# A nanobody against a Curtissbacteria peptidase domain

An arginine on a β-strand stood out among the phenylalanines and leucines of this binding site. The target was the peptidase S24/S26A/S26B/S26C domain-containing protein from Candidatus Curtissbacteria, possibly just one domain of it, and the binder was a 117-residue nanobody. All structures and binding effects described here were computed, and none was measured.

Target sequence: MRLLPFSRFIVHEHSMIPAYKPGDHVLTFNWSLPRVGDVVVFMQQGKSFIKRIEKVENGEVFISGDNKKESAKFSPIDQKDIIGKVIFRY

Starting nanobody: QLQLVESGGGLVQAGGSLRLSCTASGSADIMGWFRQGPGKEREFVASILIIISRTYYVDSVKGRFTISRDNAKNTLYLQMNSLKSEDTAVYYCAAESFRDPPGLLHWGKGTRVTVSS

Folding the sequences together gives this model.
Amino acid sequence: MRLLPFSRFIVHEHSMIPAYKPGDHVLTFNWSLPRVGDVVVFMQQGKSFIKRIEKVENGEVFISGDNKKESAKFSPIDQKDIIGKVIFRY
Amino acid sequence: QLQLVESGGGLVQAGGSLRLSCTASGSADIMGWFRQGPGKEREFVASILIIISRTYYVDSVKGRFTISRDNAKNTLYLQMNSLKSEDTAVYYCAAESFRDPPGLLHWGKGTRVTVSS
């Protein structure tokens, strides 16, 4: 269990434009179950990413970027790799 | 530097109630309570995200503890009801400001709560 239920991140990628832009600060709540429509921060190969949940099936979380110019498909992620649900932008 | 001063700890019988207070010397964006029981690591109890007044609790205290804030007094409260021996701990007030680097928490010195059977 993480000691802190919140984490803070700075957005560096363009995949969530227009909802989240590079330079935005986001706050995550780290103890929520993944649900369709949530924006999450997750870890992959030592890097953090921000994406929206499209579908949750059998412990697999299917994600996408909101930016229509980035239509790349992503492999599903394991729920355990999710750091938290974005709950606030500042 | 943001300073946090807790009060309200003490000895109480199981099933009893206590109210903890934490007065802050300045503004914060998140405030909360943590506790450290004998021989245990410090653990999260409850928090409030101040700007939207949203509260969060560890499962073991849901329905028994209530976090609240008096903005005029810059004071955070933890109402602890139906206390159990497992709630015995030093309780720490914590705060985070979005103006500070991520992960930098300000801590009070703690107030001791002992729940006897």
């Amino acid at each position: 269990m993480r000691l802190l239920p919140f984490s803070r991140f700075i957005v560096h990628e363009h995949s969530m434009i227009p909802a989240y832009k590079p330079g935005d600060h986001v706050l995550t709540f780290n103890w929520s179950l993944p649900r369709v429509g949530d924006v999450v921060v997750f870890m992959q190969q030592g890097k953090s990413f921000i994406k929206r949940i499209e579908k949750v099936e059998n412990g697999e979380v299917f994600i996408s970027g909101d930016n229509k110019k980035e239509s790349a498909k992503f492999s599903p992620i394991d729920q355990k790799d999710i750091i938290g649900k974005v709950i606030f932008r500042y | 530097q943001l300073q946090l001063v807790e009060s309200g700890g003490g000895l109480v019988q199981a099933g009893g109630s206590l109210r903890l207070s934490c007065t802050a010397s300045g503004s914060a964006d998140i405030m909360g309570w943590f506790r450290q029981g004998p021989g245990k690591e410090r653990e999260f109890v409850a928090s409030i995200l101040i700007i939207i007044s949203r509260t969060y609790y560890v499962d073991s205290v849901k329905g028994r503890f209530t976090i609240s804030r008096d903005n005029a007094k810059n004071t955070l409260y933890l109402q602890m009801n139906s206390l159990k021996s497992e709630d015995t701990a030093v309780y720490y007030c914590a705060a985070e400001s979005f103006r500070d680097p991520p992960g930098l928490l300000h801590w009070g010195k703690g107030t001791r709560v002992t729940v006897s059977s």

Numbering runs sequentially along each chain, without an antibody scheme, and residues belong to the binder unless marked as the target's. At the start, framework residues F34, F44 and Y56 covered a hydrophobic patch around target L3 to F6. CDR2 reached target L27 and F88, while CDR3 lay along target R8, which formed a salt bridge with the binder's E96.

## The loops around target R8 and F88

Step 1 made S97N in CDR3, where the serine only grazed target R8. Predicted binding was unchanged, and the start remained the working design. The asparagine made the same marginal contact.

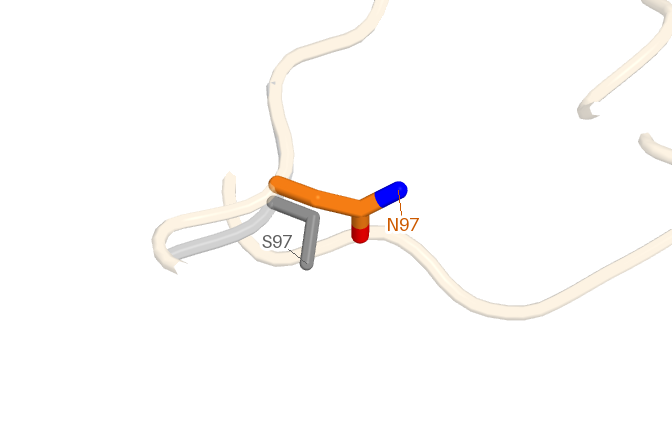
S97N, with the old side chain gray and the new one orange; target residues, blue in other close-ups, are too distant to be drawn. Dashes in these pictures mark polar contacts in a single prediction; some don't hold up in repeat predictions, and the text doesn't count them.

Step 2 combined I50V, I51S and I52V in CDR2 with P102D in CDR3. I51 had rested on target F88, I52 had brushed it, P102 had lain against target R8, and I50 had no lasting partner. The variant was predicted to bind more weakly and was dropped. It could not be placed reliably on the target. Lost hydrophobic surface was a plausible cause, but no single mutation could be blamed.

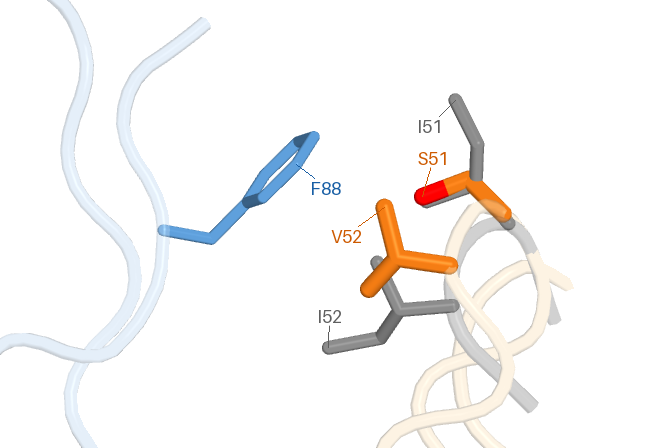
I51S and I52V beside target F88.

Step 3, I30F, changed a CDR1 residue seated against target F6 and L27. The calculation disfavored it, so isoleucine stayed. No dependable binding mode emerged, perhaps because the ring was too large for the space.

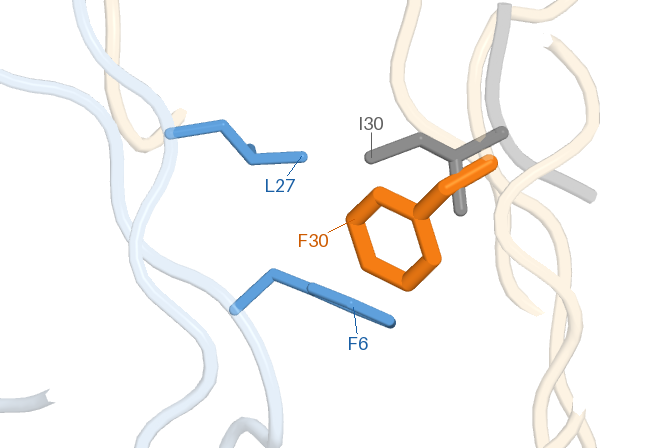
I30F with target F6 and L27.

## The target's N-terminal stretch and neighboring strands

Step 4 introduced L105E late in CDR3, where leucine leaned on target L4. Predicted affinity stayed about level, and the mutation was not kept. The glutamate hydrogen-bonded to the backbone of target L3, which may have offset the lost packing.

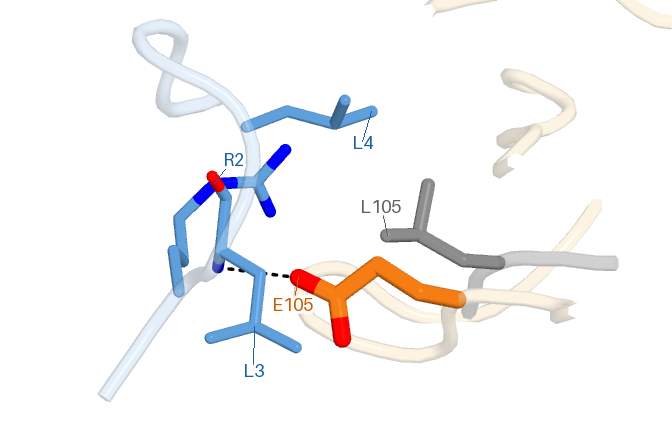
L105E with target R2, L3 and L4.

Step 5 made D29V at a CDR1 aspartate with no persistent target contact. This was expected to enhance affinity, and it became the working design. The valine packed against target R8 and the binder shifted, bringing I30 onto target L4 and S7, and S47 onto target P5. I51 left target F88, while target R8 lost its salt bridge to E96 and its packing with F98. An arginine has a nonpolar stem below its charged tip, and covering that stem may have helped outweigh these losses.

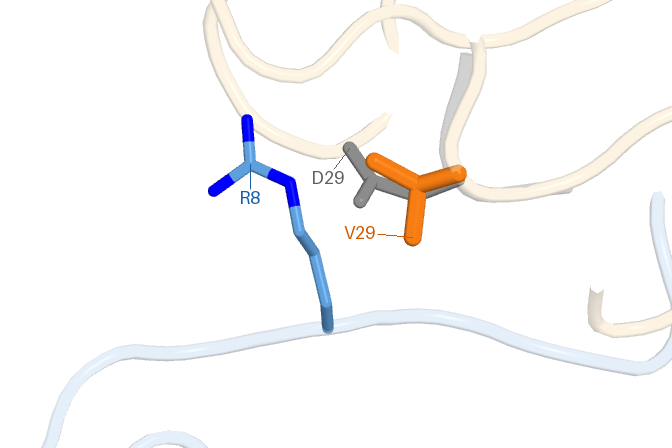
D29V beside target R8, with the old binder laid onto the new pose.

Step 6 was I52F, at an isoleucine that now sat against target F88. Predicted binding was sharply reduced, and the mutation was discarded. The complex could not be modelled with confidence, suggesting that a rigid ring fitted poorly despite the aromatic neighbor.

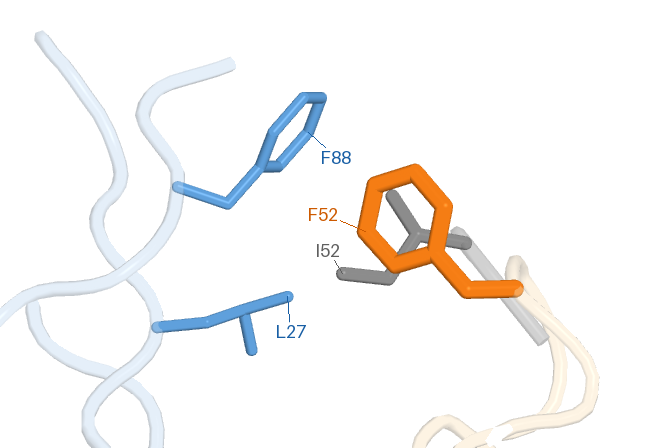
I52F with target L27 and F88.

Step 7, I30V, shortened the side chain touching target L4, F6 and S7. The variant was predicted to bind more tightly and was carried forward. Valine kept target L4 and F6 but released S7, while I52 gained target L27 and F98 again packed against target R8. Together with I30F, this suggested that a small side chain here let the surrounding loops settle closer.

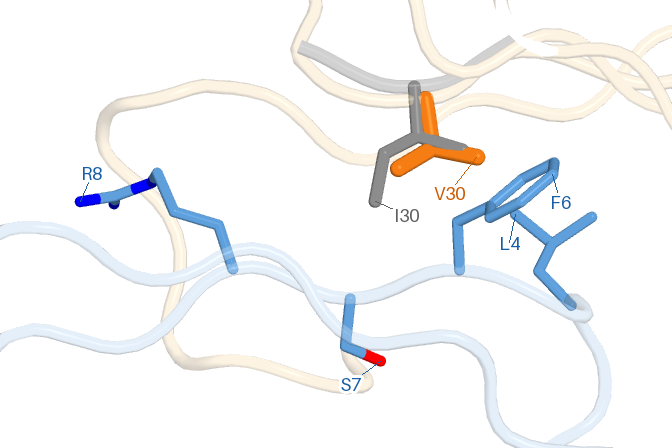
I30V with target L4, F6, S7 and R8.

Step 8 placed G32P in the strand after CDR1, where glycine only skimmed target L4. The result was expected to be a much weaker binder and was set aside. Proline found no stable partner and the binder moved, gaining contacts with target I87, F88 and R8. However, V30, F34 and S47 parted from target L4, L3 and P5, respectively. Proline lacks a backbone NH and may have distorted the strand supporting this face.

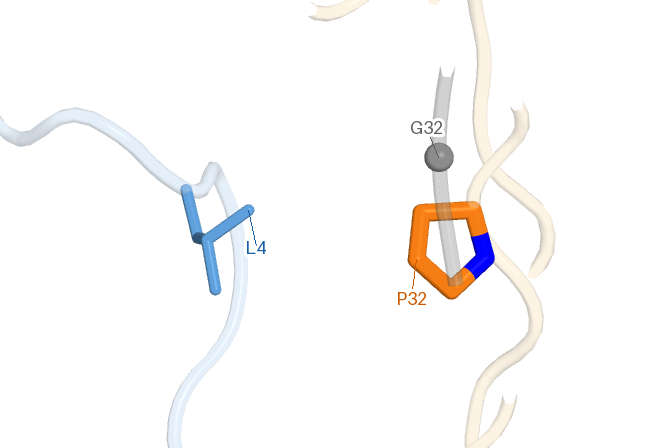
G32P near target L4.

## CDR3 and CDR1 at target R8

Step 9 tried S97D, at a serine that by now made no regular contact with the target. The calculation was indifferent, and serine was retained. Aspartate found no partner either, consistent with a position outside the contact surface.

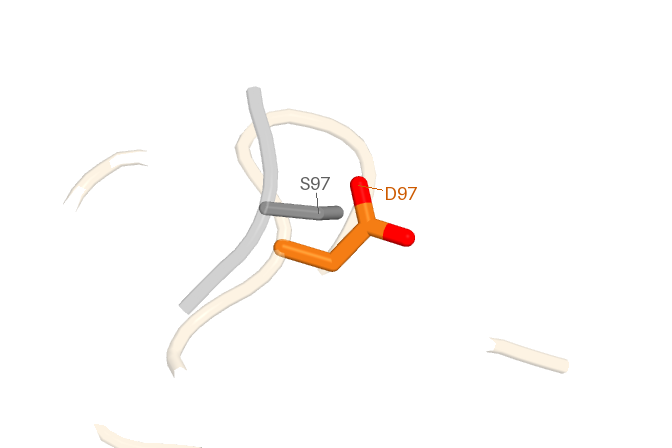
S97D, with no target residue near enough to be drawn.

Step 10 made F98N. The phenylalanine had packed against target R8 and hydrogen-bonded to it through its own backbone. Predicted binding was essentially unchanged, so F98 stayed. Asparagine lost the packing but preserved the hydrogen bond, which implied that the main chain mattered more here than the ring.

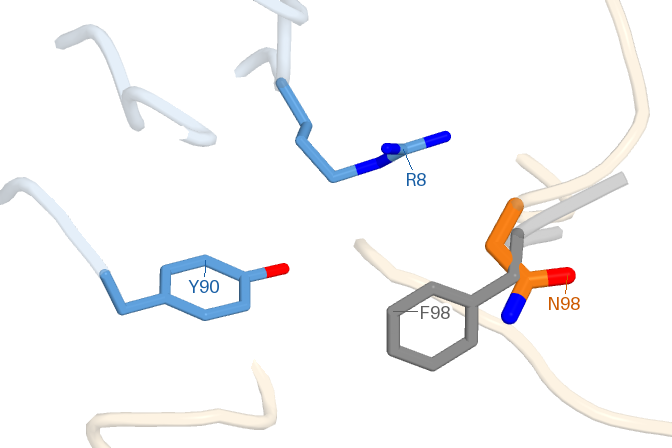
F98N with target R8 and Y90.

Step 11 joined the reversions V29D and V30I to I50V and L104K. V29 had touched target R8 and V30 target L4 and F6, while I50 and L104 had no consistent contacts. The set was strongly disfavored by the calculation and was not adopted. D29, V50 and K104 engaged nothing steadily, and I30 returned to target F6 and L27. The binder shifted and recovered several starting contacts, including the salt bridge from E96 to target R8, but S47, L49 and I51 came off target P5, F6 and Y90, respectively. The restored salt bridge apparently could not compensate.

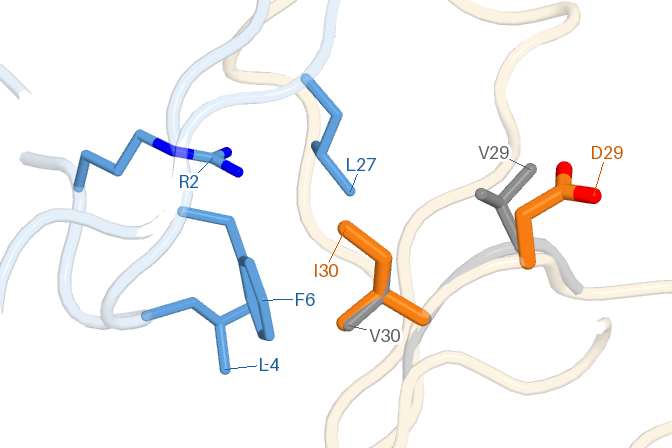
V30I and V29D with target R2, L4, F6 and L27, with the old binder laid onto the new pose.

Step 12 made V29D alone, removing the valine that lay on target R8. This was expected to reduce affinity greatly, and valine was kept. No trustworthy pose was found. The reversion alone could therefore have accounted for the previous result, and an opposite charge near target R8 seemed a poor substitute for nonpolar packing.

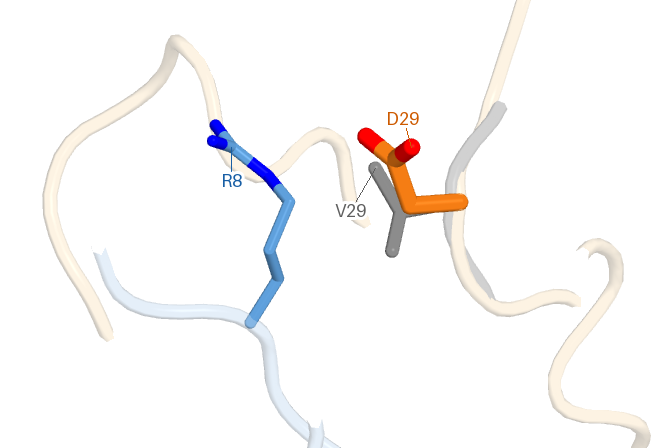
V29D beside target R8, with the variant laid onto the earlier design's pose.

## The surface around target F6

Step 13, S47F, altered a serine at the base of CDR2 that nestled against target P5 and F6. The variant was predicted to bind far more weakly and was dropped. Its placement was uncertain; a site already in contact through a serine probably had no room for a phenyl ring.

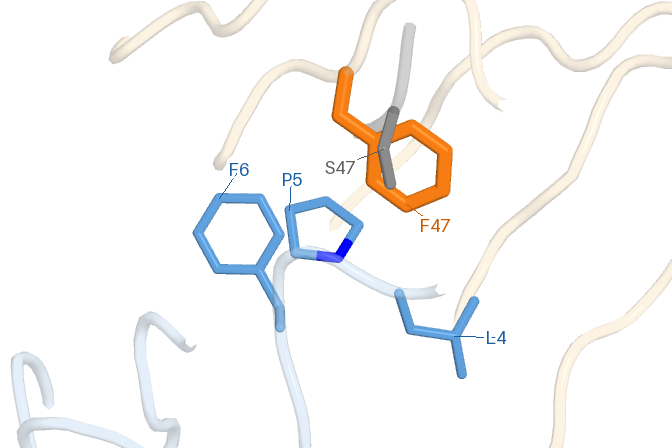
S47F with target L4, P5 and F6.

Step 14 combined R54L, S97D, R99S and L104K. Of the old residues, only R54 had a settled contact, against target F6. Predicted binding was improved, and all four mutations entered the working design. L54 stayed on target F6, S99 lightly touched target R8, and D97 and K104 had no lasting partners. Leucine may have suited the aromatic surface better, and removing arginines may have eased repulsion from the target's own, but no mutation could be credited individually.

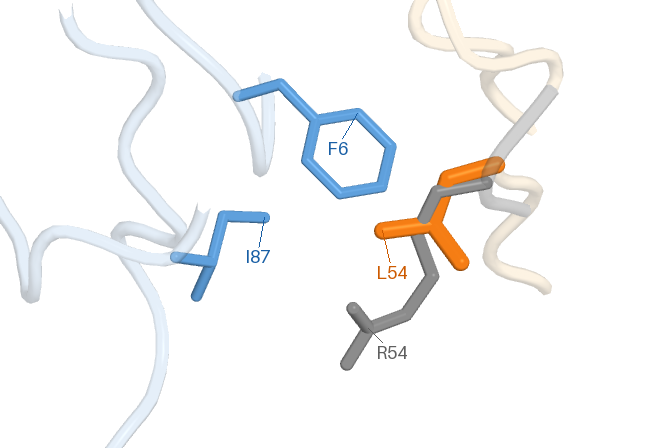
R54L with target F6 and I87.

## The strand at target S7 and R8

Step 15 made E96N, where the glutamate was in glancing contact with target F6, S7 and R8. The variant was expected to be a weaker binder, and E96 remained. Asparagine lost even those contacts, so either reach or negative charge may have mattered.

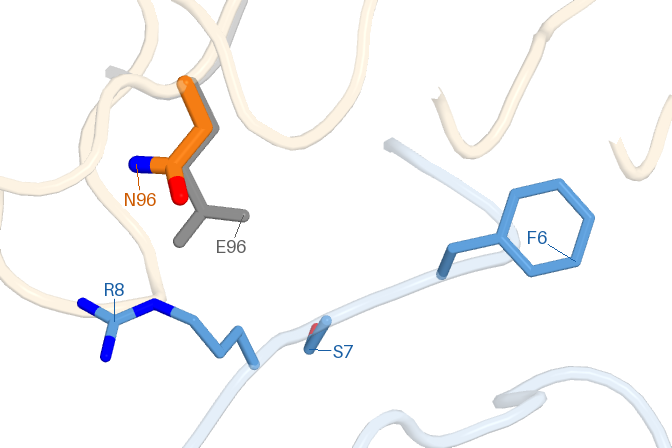
E96N with target F6, S7 and R8.

Step 16, S99T, added a methyl group to the serine brushing target R8. It was favored by the calculation and joined the working design. T99 formed a backbone hydrogen bond to target R8. E96 also gained packing and a hydrogen bond with target S7, plus a hydrogen bond to the backbone of target R8. The β-branched threonine may have steadied an extended conformation alongside the target strand.

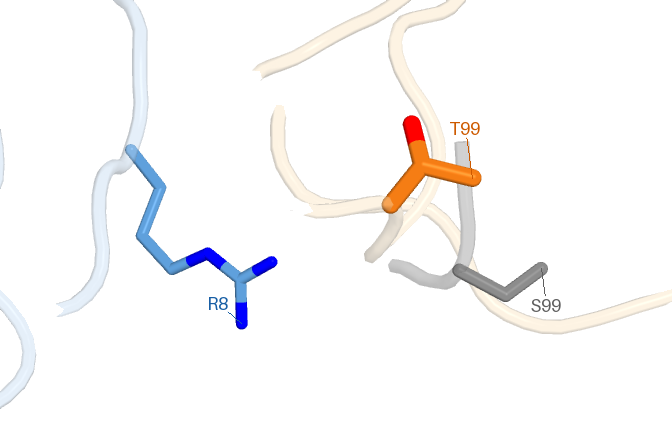
S99T beside target R8.

Step 17 applied V29D in this new background, where valine still rested on target R8. Predicted binding was reduced, and the mutation was rejected. Aspartate held no contact. Although F98 gained target S7, E96 lost its hold on that serine and its salt bridge to target R2. The valine thus appeared to help position CDR3 as well.

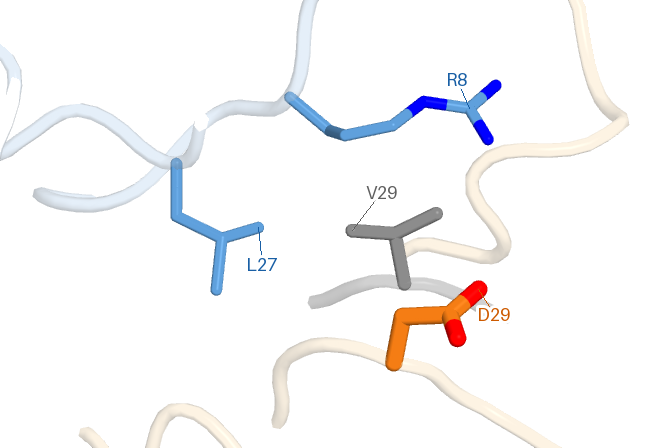
V29D with target R8 and L27.

## The interface as a whole

The best design came from step 16 and carried D29V, I30V, R54L, S97D, R99T and L104K relative to the start. It was expected to be a much stronger binder than the starting nanobody, and its interface was modelled with confidence.

Final nanobody: QLQLVESGGGLVQAGGSLRLSCTASGSAVVMGWFRQGPGKEREFVASILIIISLTYYVDSVKGRFTISRDNAKNTLYLQMNSLKSEDTAVYYCAAEDFTDPPGKLHWGKGTRVTVSS

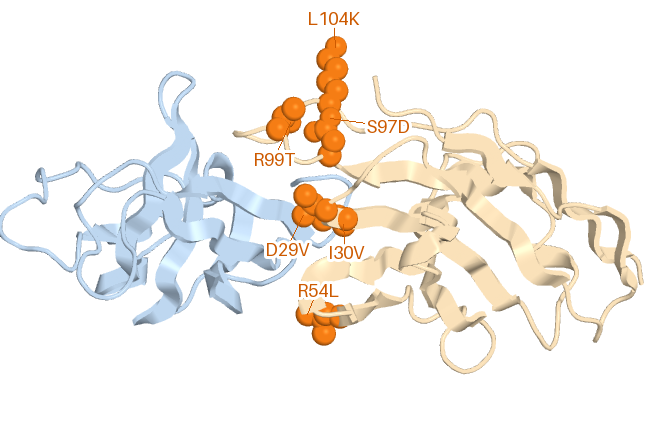
The whole final complex, with the target pale blue, the binder pale orange and side chains that differ from the start as orange spheres.

The predictions favored a close-fitting hydrophobic face with small branched residues in CDR1: valine at 29 against target R8 and valine at 30 against target L4 and F6. Around them, F34, F44, S47, L54, Y56 and L105 covered target L3 to F6, with F44 and Y56 also reaching target W31. The aliphatic L49, I51 and I52 met target L27, F88 and Y90. Several of these binder positions, including the framework aromatics, were never varied, so their role rested on modelled contacts alone.

In CDR3, the predictions favored hydrogen bonding along the target strand, with glutamate at 96, threonine at 99, and the backbones of 98 and 99 bonded to target R8. D100 extended the network to target I10 and H12, and P101 and P102 lay on target F9. Positions 97, 98 and 105 tolerated the polar replacements tried. The calculations argued against aspartate at 29, phenylalanine at 30, 47 or 52, proline at 32 and asparagine at 96.